# A minibinder against 2-amino-4-hydroxy-6-hydroxymethyldihydropteridine pyrophosphokinase

The surface this binder covers runs from charged side chains on strands, across a patch of histidines and aliphatic residues, to a helix bearing a glutamate and a phenylalanine. It belongs to 2-amino-4-hydroxy-6-hydroxymethyldihydropteridine pyrophosphokinase from Planctomycetota, an enzyme of folate synthesis. All structures and binding effects described here are predicted by computation, not measured.

Target sequence: MLETVYIALGANLGNRERNLRNAYEYMSASEDIHTLKISRFYETAPLGGPLQPMFLNAALELQTSLTPHQLLEKLQHIELRMGRIRKEKWGPRTIDIDILLFGDRIVEDDQLKIPHPLMHERIFVLEPLVEIAPDMVHPVLKKTILQIYQEFKTFNQ

Starting binder sequence: MLTKQQKSTLRELKRLYEKYVKNGGRFSPSQRVYFQYYLERFNRLMGKDYSQEEMFAILEELR

Predicted starting complex, target first:
Amino acid sequence: MLETVYIALGANLGNRERNLRNAYEYMSASEDIHTLKISRFYETAPLGGPLQPMFLNAALELQTSLTPHQLLEKLQHIELRMGRIRKEKWGPRTIDIDILLFGDRIVEDDQLKIPHPLMHERIFVLEPLVEIAPDMVHPVLKKTILQIYQEFKTFNQ
Amino acid sequence: MLTKQQKSTLRELKRLYEKYVKNGGRFSPSQRVYFQYYLERFNRLMGKDYSQEEMFAILEELR
């Protein structure tokens, strides 16, 4: 059975736009992943200060019959194939790929948390996600993505 | 000794409590929901029935 999944993409190394597109293409080429929509690319400041290049961020809607952990493994493999260099723990990344939502599932284990536990507090997640999925309901918060975005903007004035 | 799930849940409670303290003793609406969600999960994992006040006291001691 196919489930709808939302993914966050981020890149701040090299040609950031190409890196986001390449990640999309690797996912689209996977037999078990059916990409449906990708947001515009949004430029944002990195978390934790100004010592890293600016990010480009996007949100992606896909469908898959994979389990959440199987999908995580595929996404981690894509990150490795794109040359994710681990010389520094907090350095720039060719690509970051995070699972935000996986249907209405709730996953809580050491390796994977769905919904992503910080998505509701990150403008670089909320802004692209609200573009492609404003009416999607967050299964823990019981609010639409649009409501969460509006609430975030109000609380952080 | 806490299990991995107990430690992971407590870590999320600690993170939310730090935000609560940093924000002058308040949660956003979403932070309130997540605190309650993780408090209920922690109680299930521990076999306890801590209230929010009791959990705040524990988290303050752990700071």

The binder has 63 residues, so every residue numbered above 100 is the target's. In the starting design, the first helix places Lys4 against target Asp110, Ser8 and Glu12 against Lys113, and Lys19 against Glu121. Arg26 and Ser28, in the following loop, rest on target Phe155. The second helix runs from target Glu151, over the central patch of His120, His138, Val140 and Leu141, to Glu108. Each mutant is made from the best design so far and compared with it.

## Mutant 1

Arg26Lys with Tyr34Phe ranks far worse than the starting design and is dropped. Binder Arg26 originally lies on target Phe155, while Tyr34 covers His120, His138, Val140 and Leu141. The mutant cannot be placed reliably on the target, so its contacts are unknown. Both edits are conservative, which suggests that the guanidinium group, the tyrosine hydroxyl or both matter.

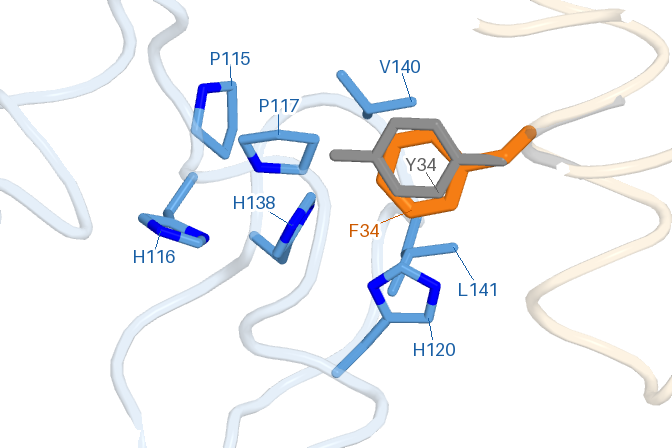
Tyr34Phe near target His120, His138, Val140 and Leu141, with the old side chain gray, the new one orange and target residues blue. Here and below, any dashes link polar atoms that lie close in one sampled model; only those that persist from model to model count as bonds in the text.

## Mutant 2

Asn23Gln with Glu40Asp scores above the starting design, and both edits carry forward. On the first helix, Asn23 only grazes target Phe155, whereas glutamine, one methylene longer, settles against it. Position 40 makes no lasting target contact with either acid. The extra reach at 23 is the likelier explanation, though the edits are not tested apart.

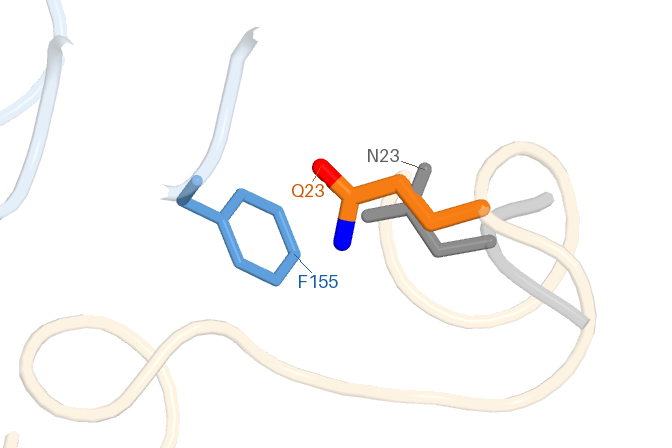
Asn23Gln beside target Phe155.

## Mutant 3

Arg26Trp and Ser28Val together rank worse than the best design so far and are not kept. Both loop positions still touch target Phe155, Val28 adds Glu151, and binder Pro29 now reaches Phe155 too. However, Gln23 leaves Phe155, and target Glu121 loses its packing with Lys19 and its hydrogen bond with Gln31. A more hydrophobic loop may gain local contact at the expense of the neighbouring polar contacts.

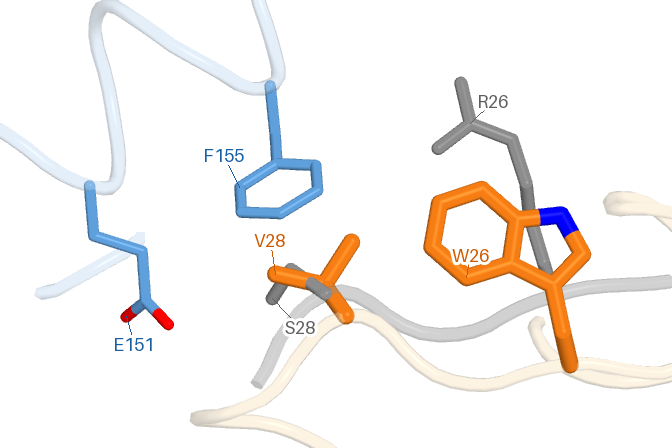
Ser28Val and Arg26Trp with target Glu151 and Phe155.

## Mutant 4

With Pro29Glu and Tyr34Thr, the binder scores far below the best design so far, which stands. No dependable binding arrangement emerges. Pro29 had rested on target Glu151, where another glutamate could be repelled. Threonine is probably too short to cover the central patch as Tyr34 does, and its branching suits a helix poorly. Either edit could be responsible.

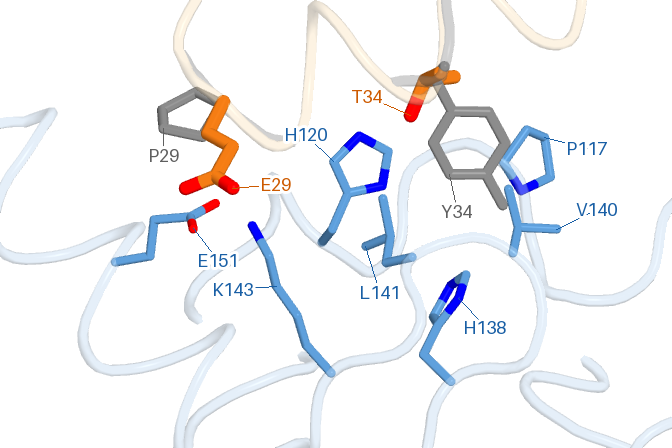
Tyr34Thr and Pro29Glu laid onto the earlier design's pose, near target His120, His138, Leu141 and Glu151.

## Mutant 5

The combination of Ser8Asp, Pro29Arg and Arg41Asn ranks far worse and is discarded. Before the edits, Ser8 hydrogen-bonds to target Lys113, Pro29 touches Glu151, and Arg41 lies along Glu108 and bonds to its backbone. Afterwards the binder's position is uncertain. Asparagine may fall short of that backbone, and losing proline may loosen the second helix's start, but these effects cannot be separated.

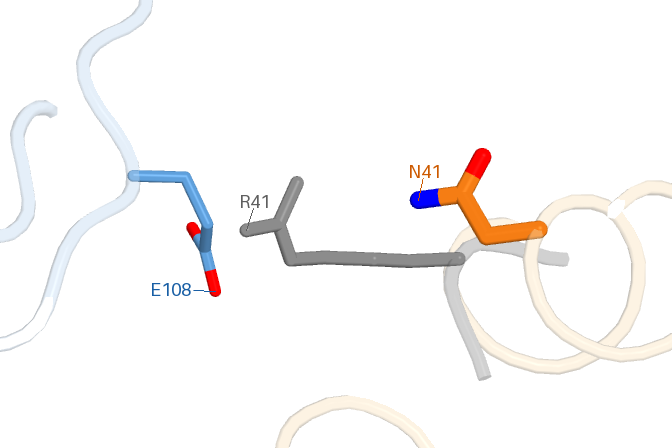
Arg41Asn next to target Glu108.

## Mutant 6

Leu2Met, Leu10Phe and Gln36Asn give a mutant that ranks better and becomes the best design so far. The positions lie in the opening loop, first helix and second helix respectively, and none holds a target contact before or after. The contacts do not explain the gain, which might come from the binder's own packing.

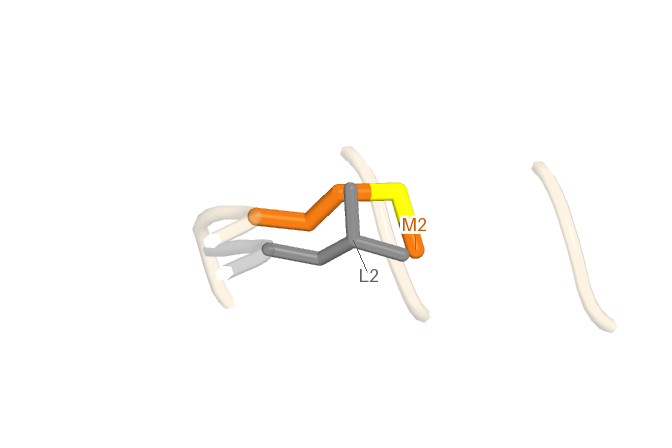
Leu2Met, with no target residue close enough to be drawn.

## Mutant 7

Lys14Phe, Lys19Arg and Arg32Glu leave the ranking about level and are not adopted. Arg19 preserves the salt bridge to target Glu121 but lacks lysine's packing against it, and binder Lys4 loses Asp110. Positions 14 and 32 stay out of steady contact. Either positive side chain seems able to serve at 19, at least alongside these other edits.

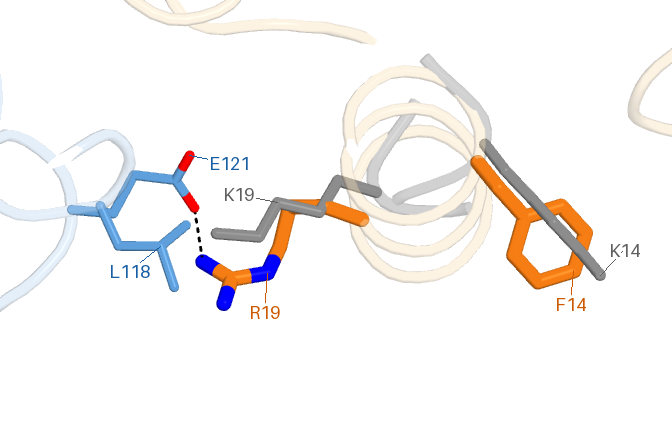
Lys19Arg and Lys14Phe with target Leu118 and Glu121.

## Mutant 8

Arg15Lys paired with Arg26Glu scores below the best design so far and is set aside. In that design, binder Arg15 has come to rest on target Leu118, a contact lysine does not hold. Glu26 still meets Phe155, but hydrogen bonds are lost between Ser30 and target Glu151 (the backbone one) and between Tyr37 and Glu108. The shorter reach at 15 or the charge reversal near an acidic surface could account for the decline.

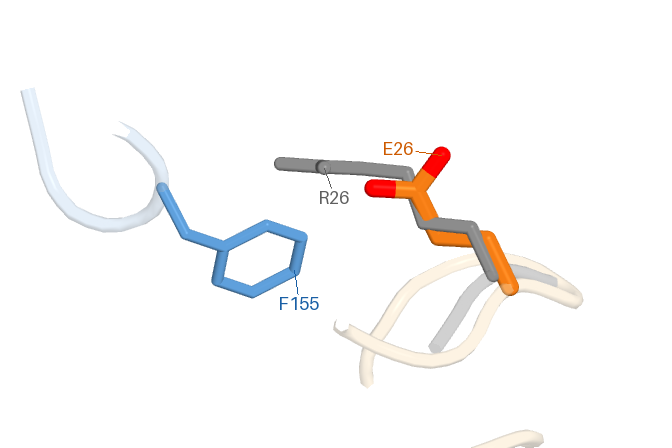
Arg26Glu against target Phe155.

## Mutant 9

A mutant carrying Lys19Ala, Ser30Gly and Arg32Glu ranks worse, so nothing carries forward. Alanine gives up the salt bridge and packing with target Glu121. Ser30 had fitted against His120 and Leu141 while hydrogen-bonding to Glu151, whereas glycine only brushes the first two and loses the bonds. Position 32 remains off the interface.

Elsewhere, Pro29 gains Phe155 as Gln23 loses it, and Tyr37 no longer bonds to Glu108. Trimming two working side chains is the plausible cost.

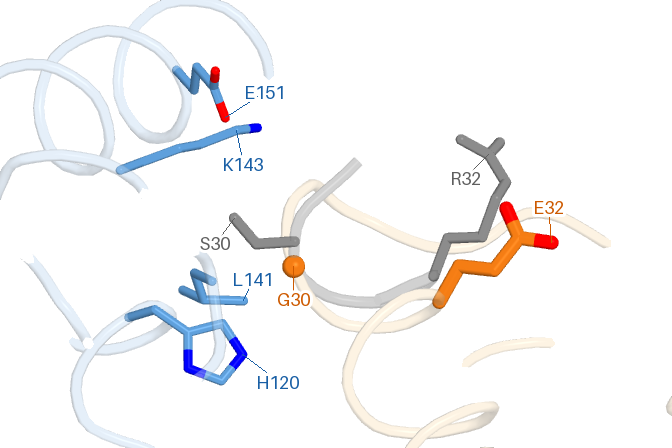
Ser30Gly and Arg32Glu with target His120, Leu141, Lys143 and Glu151.

## Mutant 10

Gln23Ile plus Arg26Leu scores far below the best design so far and is rejected. Both original residues lean on target Phe155, and without them the binder finds no convincing placement. Aliphatic groups might seem natural partners for a phenyl ring, but this one may be better served by long side chains whose flat, polar ends can also face water.

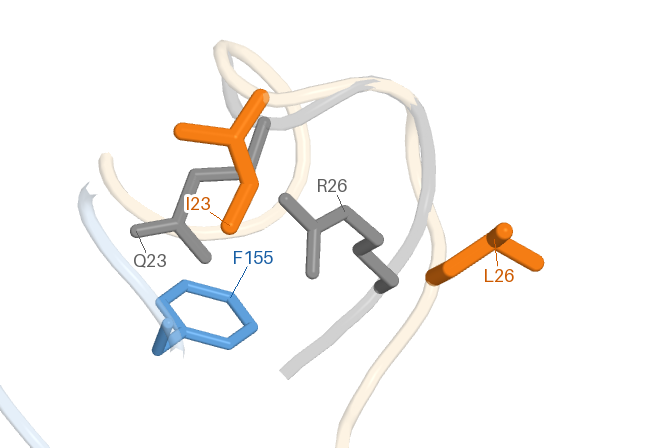
Arg26Leu and Gln23Ile superimposed on the earlier design's pose, beside target Phe155.

## Mutant 11

Combining Ser30Asn with Tyr34Phe makes the design rank far worse, and neither is retained. Phe34 touches the same four target residues as tyrosine. Asn30 keeps Leu141 and hydrogen-bonds to Lys143 and Glu151, but loses His120 and the backbone hydrogen bond with Glu151, while Pro29 also comes off Glu151. The new bond to Lys143 apparently cannot offset a poorer fit at 30, the missing hydroxyl at 34, or both.

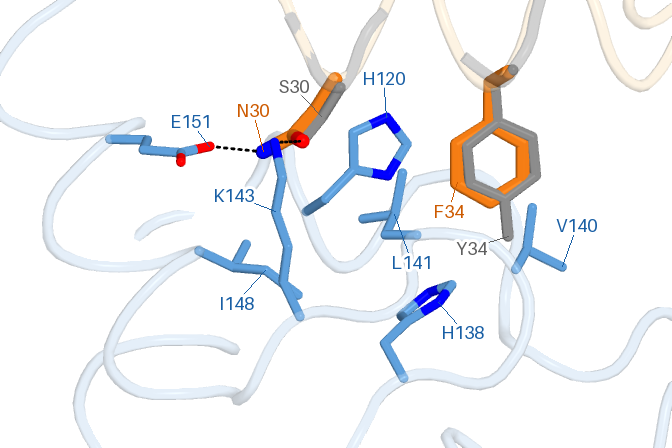
Tyr34Phe and Ser30Asn among target His120, His138, Leu141, Lys143 and Glu151.

## Mutant 12

Arg15Lys, Gln23Arg and Arg41Tyr together score far below the best design so far, leaving it in place. Lys15 again lets go of target Leu118, and Tyr41 lies on Glu108 without arginine's bond to its backbone. Arg23 keeps Phe155, but Arg26 loses it, and the packing of Lys19 on Glu121 and Pro29 on Glu151 disappears. Binder Gln5 picks up a bond to the Glu108 backbone, seemingly too little to repay such widespread losses.

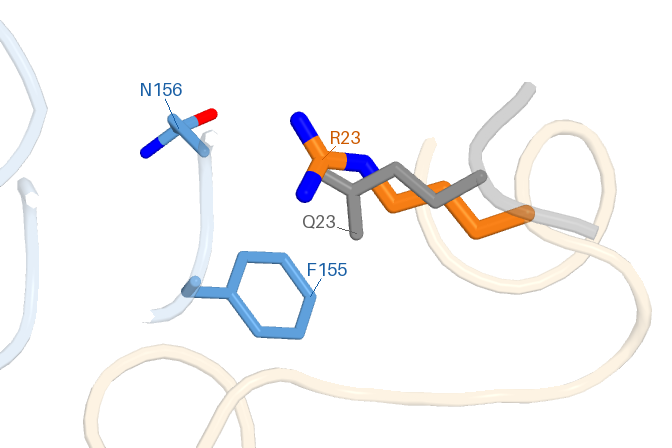
Gln23Arg near target Phe155 and Asn156.

## Mutant 13

Gln5Met with Tyr34Phe ranks far worse and goes no further. The modelled complex is too uncertain to read. Gln5 had only skimmed target Glu108, whereas Tyr34 sits on the central patch, so suspicion falls on the hydroxyl. It could suit the nearby histidines, although no hydrogen bond from it is identified.

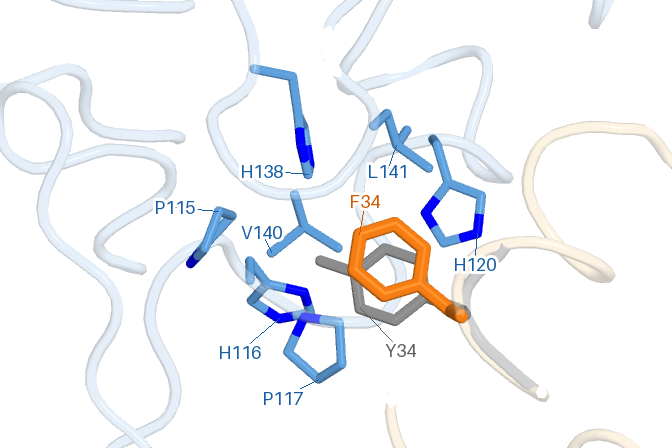
Tyr34Phe laid onto the earlier design's pose, among target Pro117, His120, His138, Val140 and Leu141.

## Mutant 14

After Glu12Gln and Lys19His, the binder scores far below the best design so far, and the edits are dropped. Glu12 had lain against target Lys113, and Lys19 had formed a salt bridge with Glu121. The mutant has no well-defined position. Glutamine is neutral and histidine is short and mostly uncharged, so the first helix probably loses charge complementarity at two points.

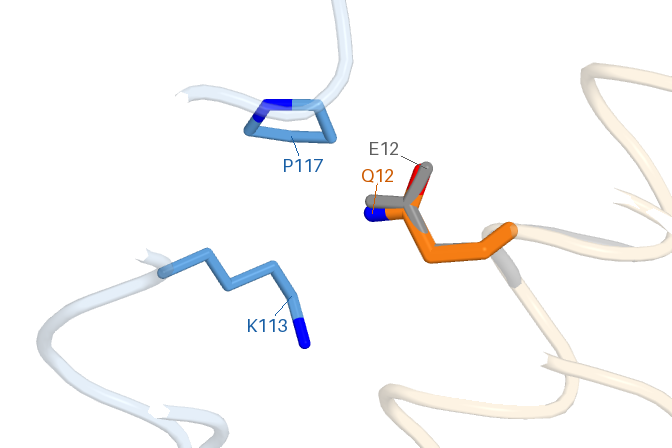
Glu12Gln overlaid on the earlier design's pose, near target Lys113 and Pro117.

## Mutant 15

The Pro29Ala and Tyr34Phe mutant ranks far worse and is not kept. It does not dock reliably, so the fate of the Pro29 contact with target Glu151 and the Tyr34 contacts with the central patch is unknown. Losing proline's rigidity may contribute, but Tyr34Phe is a recurring feature of large declines.

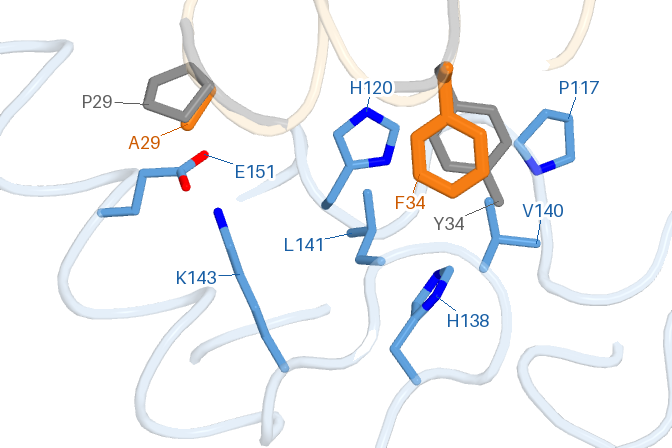
Tyr34Phe and Pro29Ala placed on the earlier design's pose, with target His120, His138, Leu141 and Glu151.

## Mutant 16

Phe10Leu and Gln23Asn, which restore two starting residues, score below the best design so far, so Phe10 and Gln23 stay. The shorter Asn23 once more hardly reaches target Phe155, while position 10 has no stable target contact either way. This supports the reading of mutant 2, though Phe10 may also help indirectly.

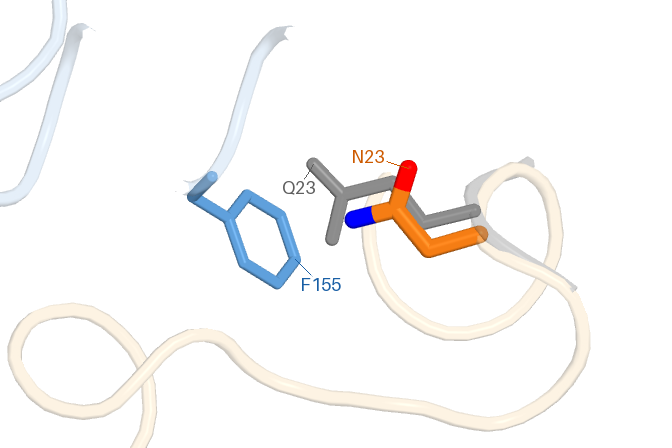
Gln23Asn beside target Phe155.

## Mutant 17

Lys14Phe with Leu16Ile ranks better, and this mutant takes over as the best design so far. Both sites are on the first helix. Position 14 makes no sustained target contact, and Ile16 loses leucine's faint touch on Glu121, so the contacts offer no explanation. An effect on the binder's fold is possible. Lys14Phe also appears in mutant 7, which ranks level, but neither mutant isolates it.

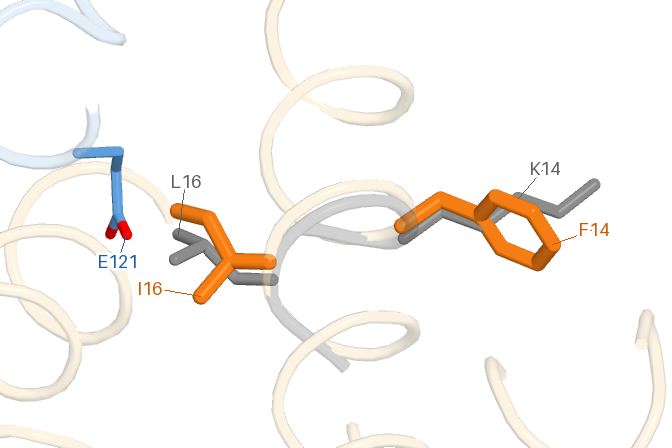
Leu16Ile and Lys14Phe with target Glu121.

## Mutant 18

Arg26Phe and Ser30Leu score far below the best design so far and are discarded. No trustworthy complex is predicted. Leucine cannot make serine's side-chain hydrogen bond to target Glu151 and may crowd His120 and Leu141. Phenylalanine could in principle stack on Phe155, where Arg26 rests, but it removes a positive charge near an acidic surface.

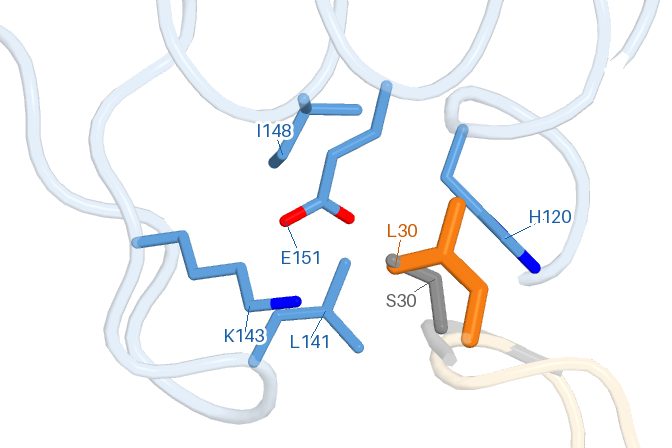
Ser30Leu among target His120, Leu141, Lys143, Ile148 and Glu151.

## Mutant 19

With Tyr34Phe and Arg41Lys, the design ranks far worse, and the best design so far is unchanged. The binder's placement is again unresolved. Lysine retains the charge but may not reproduce arginine's bond to the backbone of target Glu108. Removing the hydroxyl from the central patch fits the earlier pattern, although Tyr34Phe is never tested alone.

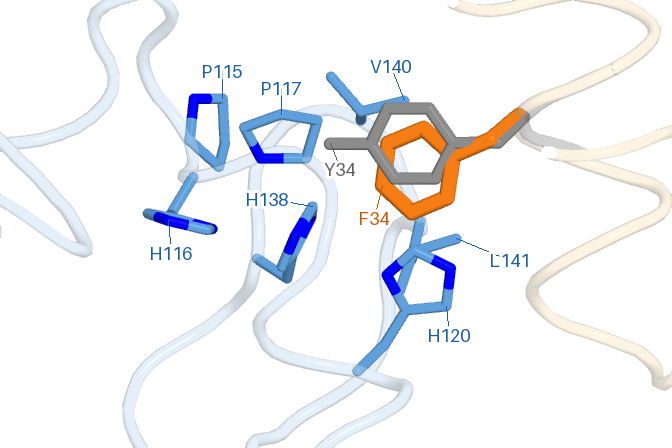
Tyr34Phe set on the earlier design's pose, near target His116, His120, His138, Val140 and Leu141.

## The final design

The best design overall is mutant 17, which ranks far better than the start and has a confidently predicted interface. It carries Leu2Met, Leu10Phe, Lys14Phe, Leu16Ile, Asn23Gln, Gln36Asn and Glu40Asp.

Final binder sequence: MMTKQQKSTFRELFRIYEKYVKQGGRFSPSQRVYFNYYLDRFNRLMGKDYSQEEMFAILEELR

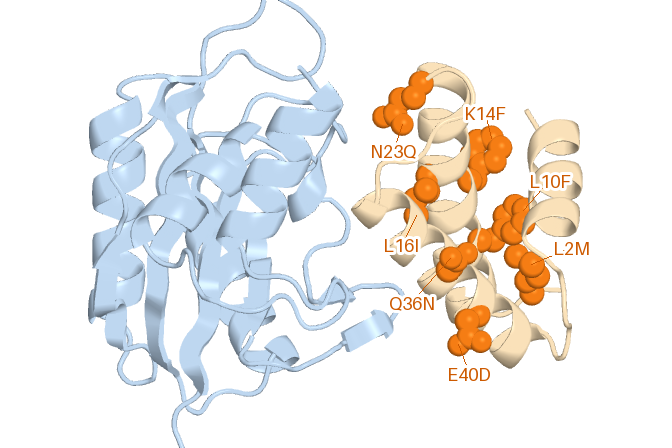
The whole final complex, with the target pale blue, the binder pale orange and side chains that differ from the start as orange spheres.

## What this target wants from a binder

At the centre, the predictions favor tyrosine at binder position 34, over target His120, His138, Val140 and Leu141. Every mutant that replaces it ranks far worse, even with phenylalanine. Nearby they favor a small hydrogen-bonding serine at 30 and proline at 29, both meeting Glu151.

Around the centre, they favor complementary polar groups. Binder Tyr37, Tyr38 and Arg41 hydrogen-bond to target Glu108, Gln31 and a positive residue at 19 engage Glu121, and Ser8 and Glu12 meet Lys113. Long side chains with flat polar ends appear to suit the outlying hydrophobic residues, with Arg15 on target Leu118, and Gln23 and Arg26 on Phe155.

The predictions argue against surrounding Phe155 with hydrophobic replacements, shrinking or enlarging Ser30, replacing Arg41, or removing the first helix's interface charges. Since edits always come in groups, each preference is an inference. Of the retained edits, only Asn23Gln makes a steady target contact, so the predictions favor preserving this interface while varying the residues around it.